# Designing a nanobody against a BON domain protein

The target is a BON domain-containing protein from Rhodobacterales.

Target sequence: MTKSRWHIARDGDTLTLSRLARARFDVSASTELPDGGRLAVAQQVRQDMWRALQTLRGFAPVVTVCRQGGVLHVTAGGQVDGPVAKAHVQAAIQGVLDDPTRRARWLRHANRGRAAA

Starting nanobody, numbered sequentially along the chain: QVQLQESGGGLVQAGGSLKLSCTASGLTSDANSLGWFRQIARKKREFVASIFNNSPYPNYLDSVKGRFIISRDDAKNTLYLQMNSLKPEDTAVYYCAAREIYVSGSGPRLSDYWGQGTQVTVSS

Here is the predicted structure of the unmutated complex.
């Protein structure tokens, strides 16, 4: 069985990683990271966000990573079923994005295999 | 309309310091990045430093880490770049840049704005 559980779309400078084929943000938070592998960043952010929101029923994660000007603009969030405390959920996502330990890990992983200059 | 005005460029000897300023007006998004790019003659514009909102995690070009310090003062709508230990290879036109981020259900939209540039010349 080779059924995909995650969808990856590339459109110019933007990579989107989503649980559902049609990505939608009902909740979101954003950050900026140093340049690195976009897919690696998206996967790391998605994993940490999903773990932090594991009690949120019906959550379908979405992460977009846009590379421009030598930096990555990251938007993390996704679709939720039914009413939610939007501000509370968005603060939880922002807390993941702003955590220094997670950010350091994401960058180390995203820079694996890149040639040193 | 977002407008960016740089100042503080000039001529300085190698090893010297300069502080660039950029006054930003018209920012409407709660999510924005302010930064500095530079254009060395006959080369593409390159990223130098940026700071997203009030994040304590500024981003730097590797070759300027430890020498340049970016900061922003939102009360004055002003972005700064303190440039220390300047080298001749830092000679460039320095541009202030802003990126506003708007997130809708279909995803983020980014709008980029640029200042006019200020010349920094580092003599040997």
């Amino acid at each position: 069985m080779t059924k995909s559980r995650w969808h990856i779309a590339r459109d110019g400078d933007t990579l989107t990683l989503s649980r559902l084929a049609r990505a939608r943000f009902d909740v979101s938070a954003s950050t900026e990271l140093p340049d690195g592998g976009r897919l690696a960043v998206a996967q790391q952010v998605r994993q940490d966000m999903w773990r932090a929101l594991q009690t949120l029923r019906g959550f379908a994660p979405v992460v977009t990573v846009c590379r421009q000007g030598g930096v990555l603009h990251v938007t993390a969030g996704g679709q939720v079923d039914g009413p939610v405390a939007k501000a509370h959920v968005q603060a939880a996502i922002q807390g993941v994005l702003d955590d220094p330990t997670r950010r350091a890990r994401w960058l180390r992983h995203a820079n694996r295999g890149r040639a040193a200059a | 309309q977002v407008q960016l005005q740089e100042s503080g460029g000039g001529l300085v000897q190698a090893g010297g310091s300069l502080k660039l300023s950029c006054t930003a007006s018209g920012l409407t998004s709660d999510a924005n990045s302010l930064g500095w790019f530079r254009q060395i003659a006959r080369k593409k514009r390159e990223f130098v430093a940026s700071i997203f909102n009030n994040s304590p995690y500024p981003n730097y070009l590797d070759s300027v880490k430890g020498r340049f310090i970016i900061s922003r003062d939102d009360a004055k709508n002003t972005l700064y770049l303190q440039m220390n230990s300047l080298k001749p290879e830092d000679t460039a036109v320095y541009y202030c840049a802003a990126r506003e981020i708007y997130v809708s259900g279909s995803g983020p939209r980014l709008s980029d704005y640029w200042g006019q540039g200020t010349q920094v010349t580092v003599s040997s």

All structures and outcomes here are computed rather than measured, with each mutation's effect inferred from how a structure prediction rates the interface.

## Ser50Asn + Ile101Met

Problem: How does the starting nanobody respond to Ser50Asn + Ile101Met, in CDR2 and CDR3?

Solution: Predicted binding is far weaker, so the starting design remains the incumbent, the best so far. Originally, Ser50 hydrogen-bonds to target Glu32 and Ile101 rests against target His73. The variant has no reliable pose, and either mutation could be responsible.

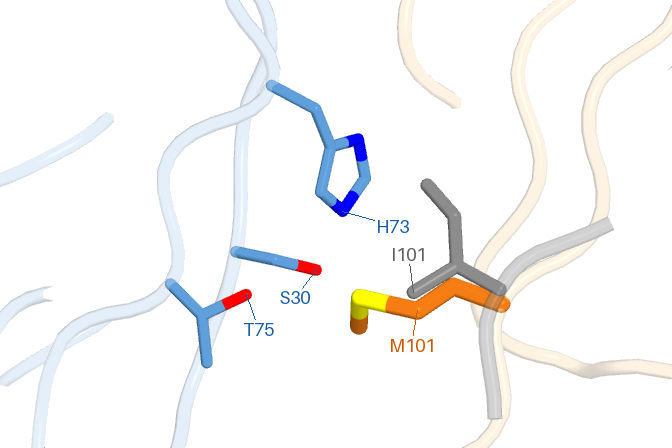
Ile101Met near target Ser30, His73 and Thr75, with the old side chain gray, the new one orange and target residues blue. The close-ups each come from a single predicted structure, whose polar contacts are dashed; the text follows the consensus of the predictions, so the two can differ.

## Ser50Gly + Arg99Trp

Problem: What happens with Ser50Gly + Arg99Trp, in the same two loops?

Solution: Predicted affinity falls sharply, and no convincing complex forms. Glycine lacks the hydroxyl that bonds to target Glu32. Tryptophan puts a rigid ring system in place of the flexible Arg99, which hydrogen-bonds to target Gln68 and His73. Either loss could matter, and the incumbent stays.

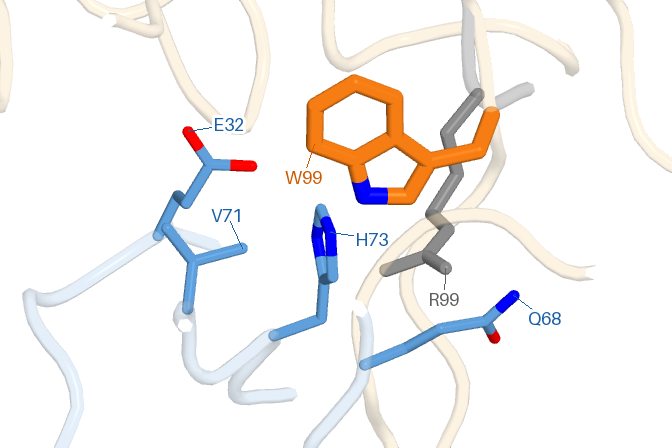
Arg99Trp laid onto the incumbent's pose, near target Glu32, Gln68 and His73.

## Asn59Arg + Leu110Ile

Problem: How does Asn59Arg in CDR2 fare alongside Leu110Ile in CDR3?

Solution: This variant is a much poorer predicted binder and is dropped. In the incumbent, Asn59 hydrogen-bonds to target Glu32 and touches Pro34, while Leu110 lies against target Cys66 and His73. Arginine's charge might seem to suit Glu32, but with the placement now uncertain, neither new side chain can be judged.

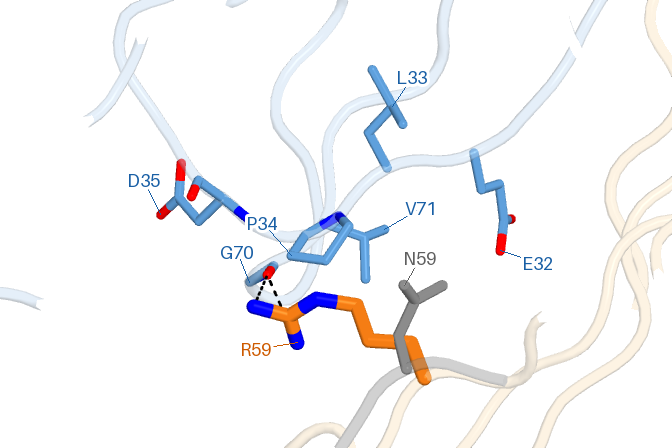
Asn59Arg beside target Glu32, Pro34 and Val71.

## Ile101Tyr

Problem: What does an aromatic ring in CDR3, Ile101Tyr, do?

Solution: The prediction is essentially unchanged, so Ile101 stays. Tyrosine keeps the contact with target His73 and adds a hydrogen bond to Glu32, while binder Arg99 gains one to the target's Gln68 backbone. However, binder Ser50 loses its bond to target Glu32, and binder Phe37 and Asn59 lose contact with target Gly69 and Pro34, respectively. The gains and losses may cancel.

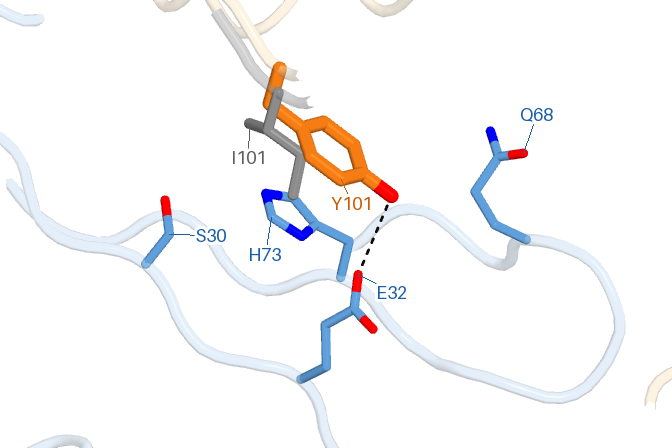
Ile101Tyr among target Ser30, Glu32, Gln68 and His73.

## Ser104Tyr + Asp112Gln

Problem: What follows from Ser104Tyr + Asp112Gln, both in CDR3?

Solution: The variant comes out ahead in the prediction and becomes the incumbent. Position 104 only grazes target Phe25, before and after, and Gln112 loses aspartate's faint contact with target Gln68.

The notable change is at binder Arg99, which now forms a salt bridge with target Glu32 and gives up a hydrogen bond to Gln68. Binder Pro108 also loses contact with target Thr75. Removing a negative charge at 112 may free Arg99 to pair with the target, though this variant cannot separate the two mutations.

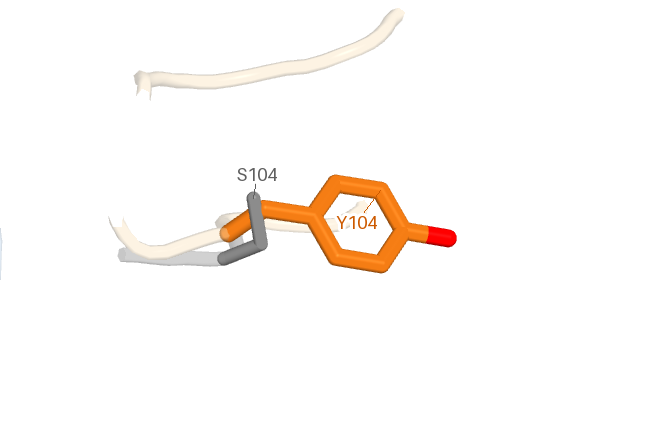
Ser104Tyr, with no target residue close enough to be drawn.

## Ser33Asp + Arg99Ser

Problem: What is the effect of Ser33Asp in CDR1 together with Arg99Ser in CDR3?

Solution: The modelled interaction gets much weaker, with no dependable pose, and both mutations are discarded. Binder Ser33 hydrogen-bonds to target Glu32 in the incumbent, and Arg99 supplies the salt bridge. The variant puts a negative charge by that glutamate while removing its positive partner, a plausibly repulsive combination.

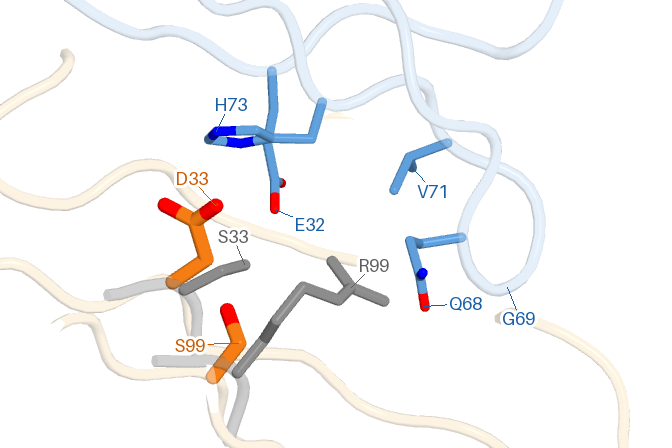
Ser33Asp + Arg99Ser laid onto the incumbent's pose, near target Glu32, Gln68 and His73.

## Gly105Val

Problem: What comes of giving a CDR3 glycine a side chain, with Gly105Val?

Solution: Predicted affinity rises, and Val105 is carried forward. Like the glycine, it makes a backbone-to-backbone hydrogen bond with Phe25 in a target loop, but it also packs against the neighboring Arg24. Binder framework residue Phe47 gains contact with target Gly70 too. Valine probably helps by adding nonpolar contact without disturbing the backbone bond, and it may also stiffen the loop.

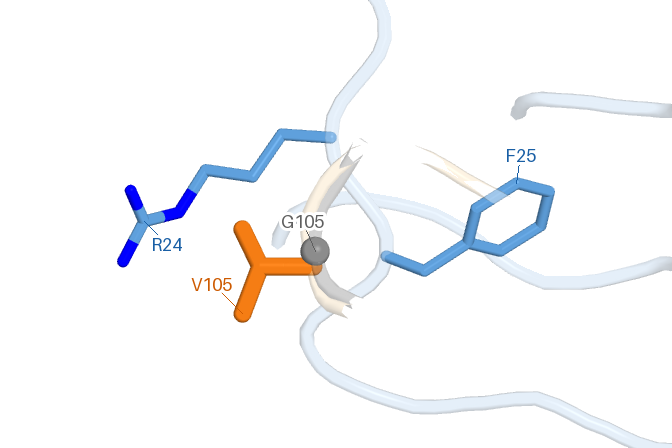
Gly105Val beside target Arg24 and Phe25.

## Phe52Leu + Gln112Tyr

Problem: Where does Phe52Leu + Gln112Tyr, spanning CDR2 and CDR3, leave the design?

Solution: It comes out behind in the prediction, and the incumbent holds. Binder Phe52 covers target Ser30, Thr31, Glu32 and His73, whereas leucine reaches only Thr31 and Glu32. Tyr112 packs against target Gln68, which glutamine only brushed. Losing a broad ring over the target's strands is a plausible cause, but neither mutation is tested alone.

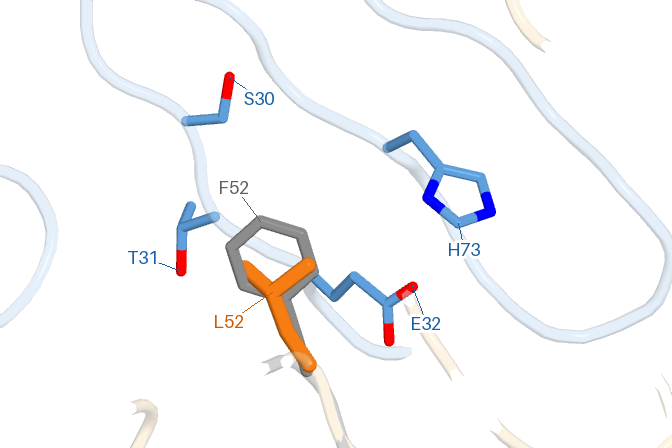
Phe52Leu against target Ser30, Thr31, Glu32 and His73.

## Ser33Ala + Arg99Tyr

Problem: How do the uncharged replacements Ser33Ala + Arg99Tyr perform in CDR1 and CDR3?

Solution: Predicted binding drops steeply, and the variant is set aside without a trustworthy pose. Alanine cannot make Ser33's hydrogen bond to target Glu32, and tyrosine cannot make Arg99's salt bridge. No negative charge is added here, which suggests that losing these partners of Glu32 is costly even without repulsion.

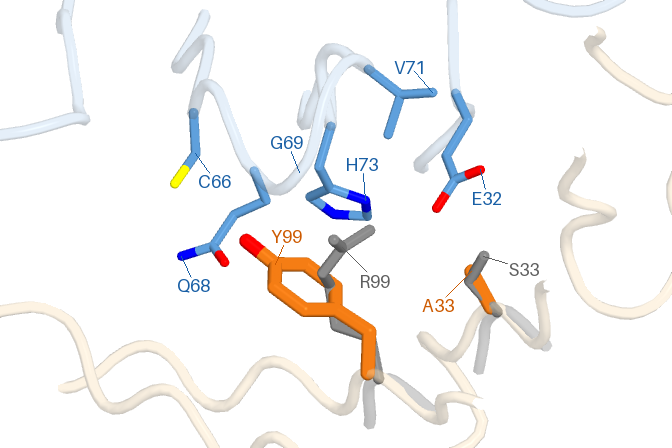
Ser33Ala + Arg99Tyr laid onto the incumbent's pose, near target Glu32, Gln68 and His73.

## Ser33Thr

Problem: What about the conservative CDR1 mutation Ser33Thr on its own?

Solution: The result is a far poorer predicted binder, so Ser33 stays. Threonine retains a hydroxyl that could in principle bond to target Glu32, yet the model no longer docks the nanobody with confidence. The extra methyl group may crowd the site or turn the hydroxyl away. Together with the aspartate and alanine variants, this suggests a need for a very small hydrogen-bond donor.

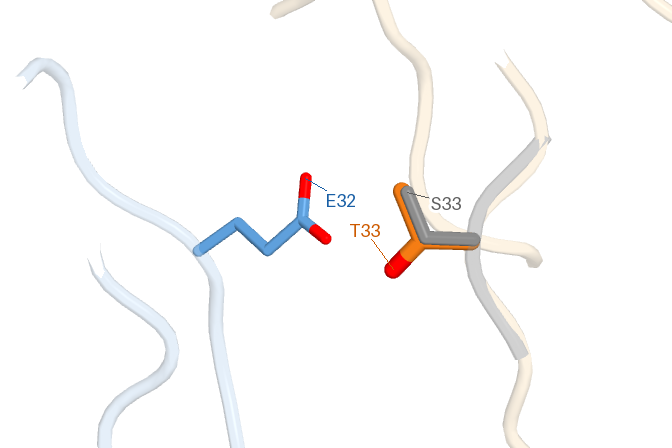
Ser33Thr laid onto the incumbent's pose, next to target Glu32.

## Tyr104Ser

Problem: What happens when Tyr104Ser restores the original CDR3 residue?

Solution: Predicted affinity holds about level, and the incumbent keeps Tyr104. Either side chain only skims target Phe25. Elsewhere, binder Gln112 gains a hydrogen bond to target Gln68, and binder Tyr57 stops packing against target Asp98. Tyrosine looks dispensable here, hinting that Asp112Gln mattered more in the earlier pair, although the background now includes Val105.

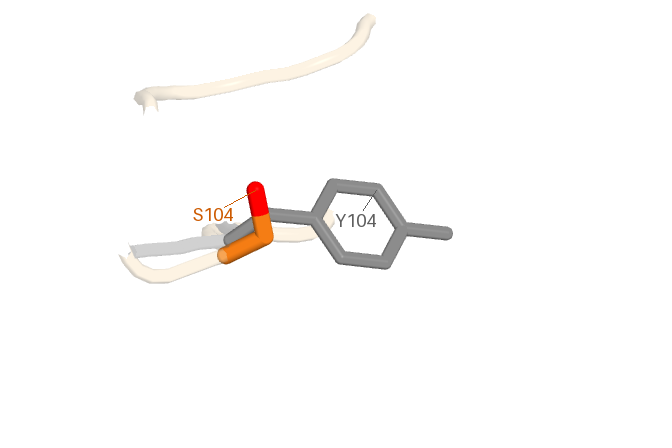
Tyr104Ser, with no target residue near enough to appear.

## Pro108Lys

Problem: How does the design take a flexible, charged residue in CDR3, Pro108Lys?

Solution: The modelled interaction becomes far weaker, and proline is retained. Pro108 simply rests against target Thr64. Lysine hydrogen-bonds to target Thr64, Thr75 and the His73 backbone, while binder Phe47 and Asn59 lose contact with target Gly70 and Val71, respectively.

These contacts do not readily explain so large a drop. Proline may hold the loop in a useful shape, or partly burying a lysine may cost more than its hydrogen bonds repay.

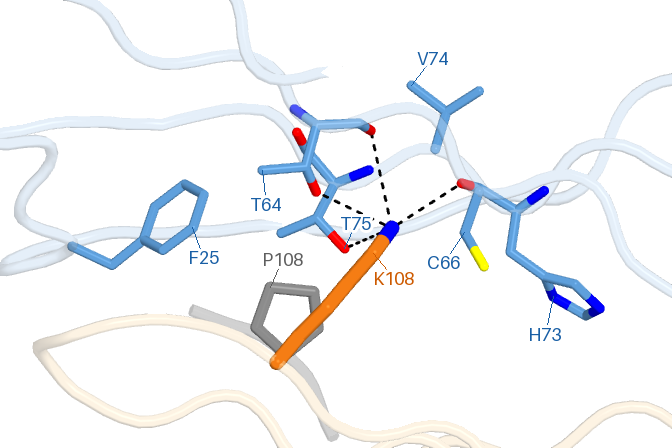
Pro108Lys near target Thr64, His73 and Thr75.

## Leu110Phe

Problem: What does a larger hydrophobic residue in CDR3, Leu110Phe, bring?

Solution: This variant is a better predicted binder and takes over as the incumbent. Phenylalanine keeps leucine's contacts with target Cys66 and His73 and extends to Gln68. Its flat ring likely covers these strand residues more fully. The gain comes even though binder Ser50 loses its hydrogen bond to target Glu32.

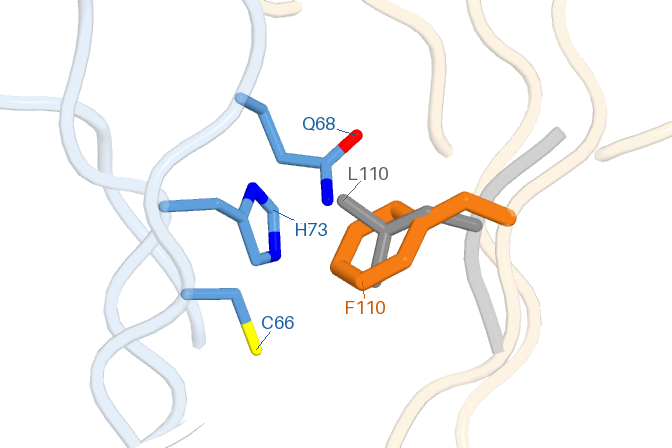
Leu110Phe against target Cys66, Gln68 and His73.

## Ser50Pro

Problem: What is the result of Ser50Pro in CDR2?

Solution: Predicted binding is much weaker, no pose is credible, and Ser50 stays. The serine now makes only marginal contact with target Glu32 and Val71, so lost contacts explain little. Proline may instead distort the binder's backbone. The asparagine and glycine variants also lost their poses, consistent with a structural role for serine, but each carried a second mutation.

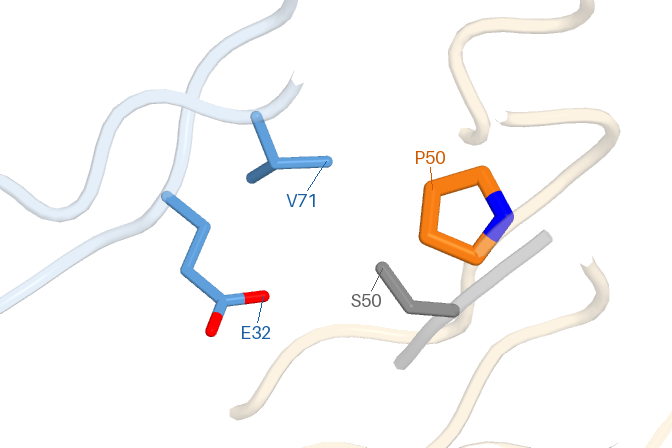
Ser50Pro near target Glu32 and Val71.

## Tyr57Trp

Problem: How does exchanging one CDR2 aromatic for another, Tyr57Trp, turn out?

Solution: The two designs are about even in the prediction, so Tyr57 remains. Both rings lie against Asp98, Pro100 and Arg103 in a helical part of the target, but only tyrosine hydrogen-bonds to the Asp98 backbone. That bond appears optional when another large ring supplies the packing.

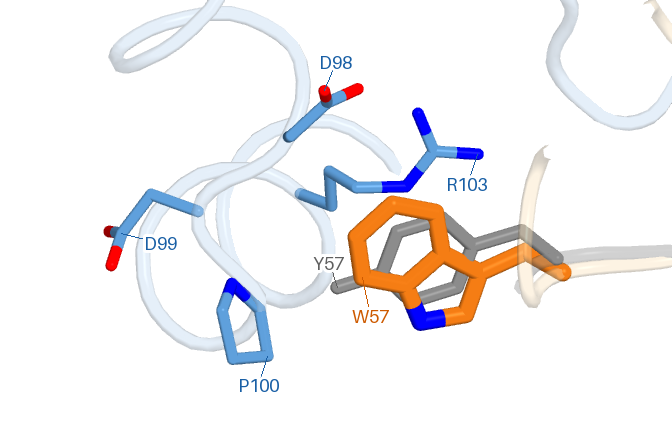
Tyr57Trp beside target Asp98, Pro100 and Arg103.

## Phe110Val

Problem: What does a compact, branched residue do in CDR3, with Phe110Val?

Solution: Predicted affinity falls, and Phe110 is kept. Valine touches target Gln68 but no longer reaches Cys66 or His73. Binder Ser50 regains its hydrogen bond to target Glu32, and binder Arg99 bonds to the target's Gln68 backbone, yet these do not make up the difference. Broad coverage seems to be what counts at position 110.

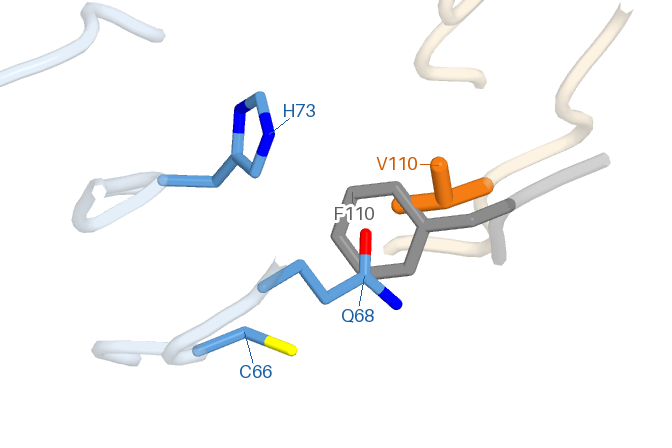
Phe110Val near target Cys66, Gln68 and His73.

## Arg99Lys + Gly107Arg

Problem: How does Arg99Lys + Gly107Arg, within CDR3, compare with the incumbent?

Solution: It is a poorer predicted binder and is not adopted. Lys99 preserves the salt bridge to target Glu32 but loses arginine's packing against Gln68. Arg107 forms a new salt bridge with target Asp11, where glycine only brushed Phe25, and binder Val103 loses contact with target Thr75. Lost packing or a change in loop shape may outweigh the added charge pair, and the two mutations' shares are unknown.

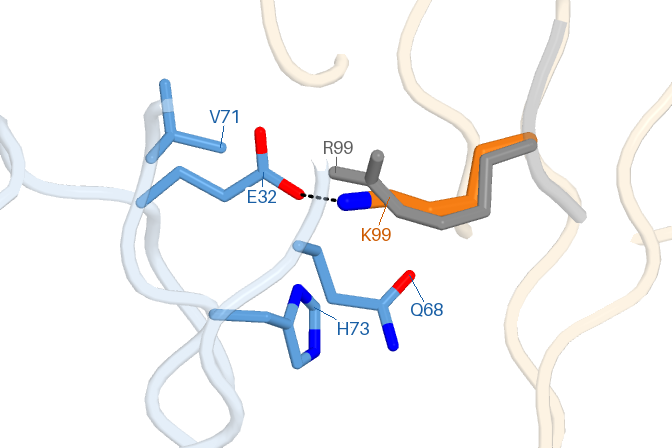
Arg99Lys among target Glu32, Gln68, Val71 and His73.

## Ile101Ala

Problem: What is the effect of trimming a CDR3 side chain with Ile101Ala?

Solution: The modelled interaction hardly changes, and the incumbent stands. Isoleucine packs against target His73, while alanine scarcely reaches it. Since tyrosine was also neutral, this contact probably contributes little, perhaps because binder Phe52 and Phe110 also cover His73.

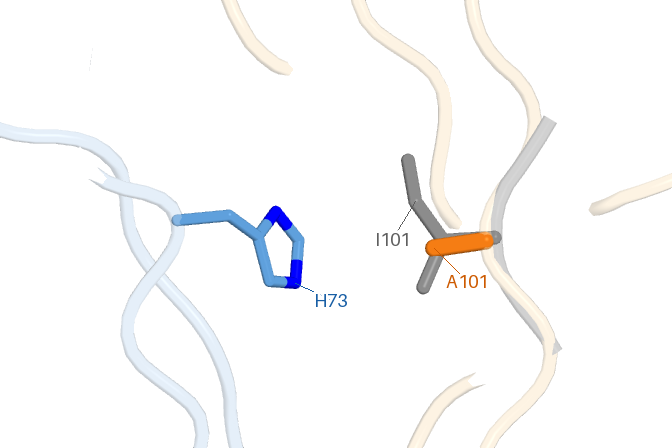
Ile101Ala next to target His73.

## What this target wants from a binder

The best design overall carries Ser104Tyr + Gly105Val + Leu110Phe + Asp112Gln. Its predicted binding is far stronger than the starting nanobody's, and its interface is modelled with confidence.

Final sequence: QVQLQESGGGLVQAGGSLKLSCTASGLTSDANSLGWFRQIARKKREFVASIFNNSPYPNYLDSVKGRFIISRDDAKNTLYLQMNSLKPEDTAVYYCAAREIYVYVSGPRFSQYWGQGTQVTVSS

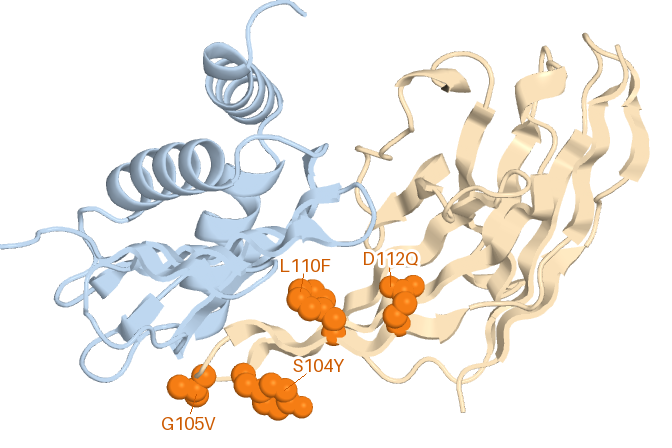
The whole final complex, with the target pale blue, the binder pale orange and the side chains that differ from the start as orange spheres.

The predictions favor meeting target Glu32 with a small hydroxyl at binder position 33 and a positive charge at 99. Serine is the only residue tried at 33 that keeps a confident pose. Arginine is the best-supported choice at 99, although it is never mutated alone.

Around that polar center, they favor broad packing. Binder Phe110 covers target Cys66, Gln68 and His73, and binder Phe52 covers target Ser30 through Glu32 as well as His73. Binder Val105 adds contact with target Arg24 while keeping the backbone bond to Phe25. A large aromatic at 57, tyrosine or tryptophan, suits the target's helical patch. Binder Phe37, Phe47, Asn59 and Val103 complete the modelled interface but have no individual tests.

Binder positions 101 and 104 look tolerant, and a neutral residue at 112 may help. The predictions argue against even a modest enlargement of Ser33, proline at 50, lysine in place of Pro108, and a small side chain at 110. They also caution against counting on extra hydrogen bonds or salt bridges, since several variants gain them without any rise in predicted affinity.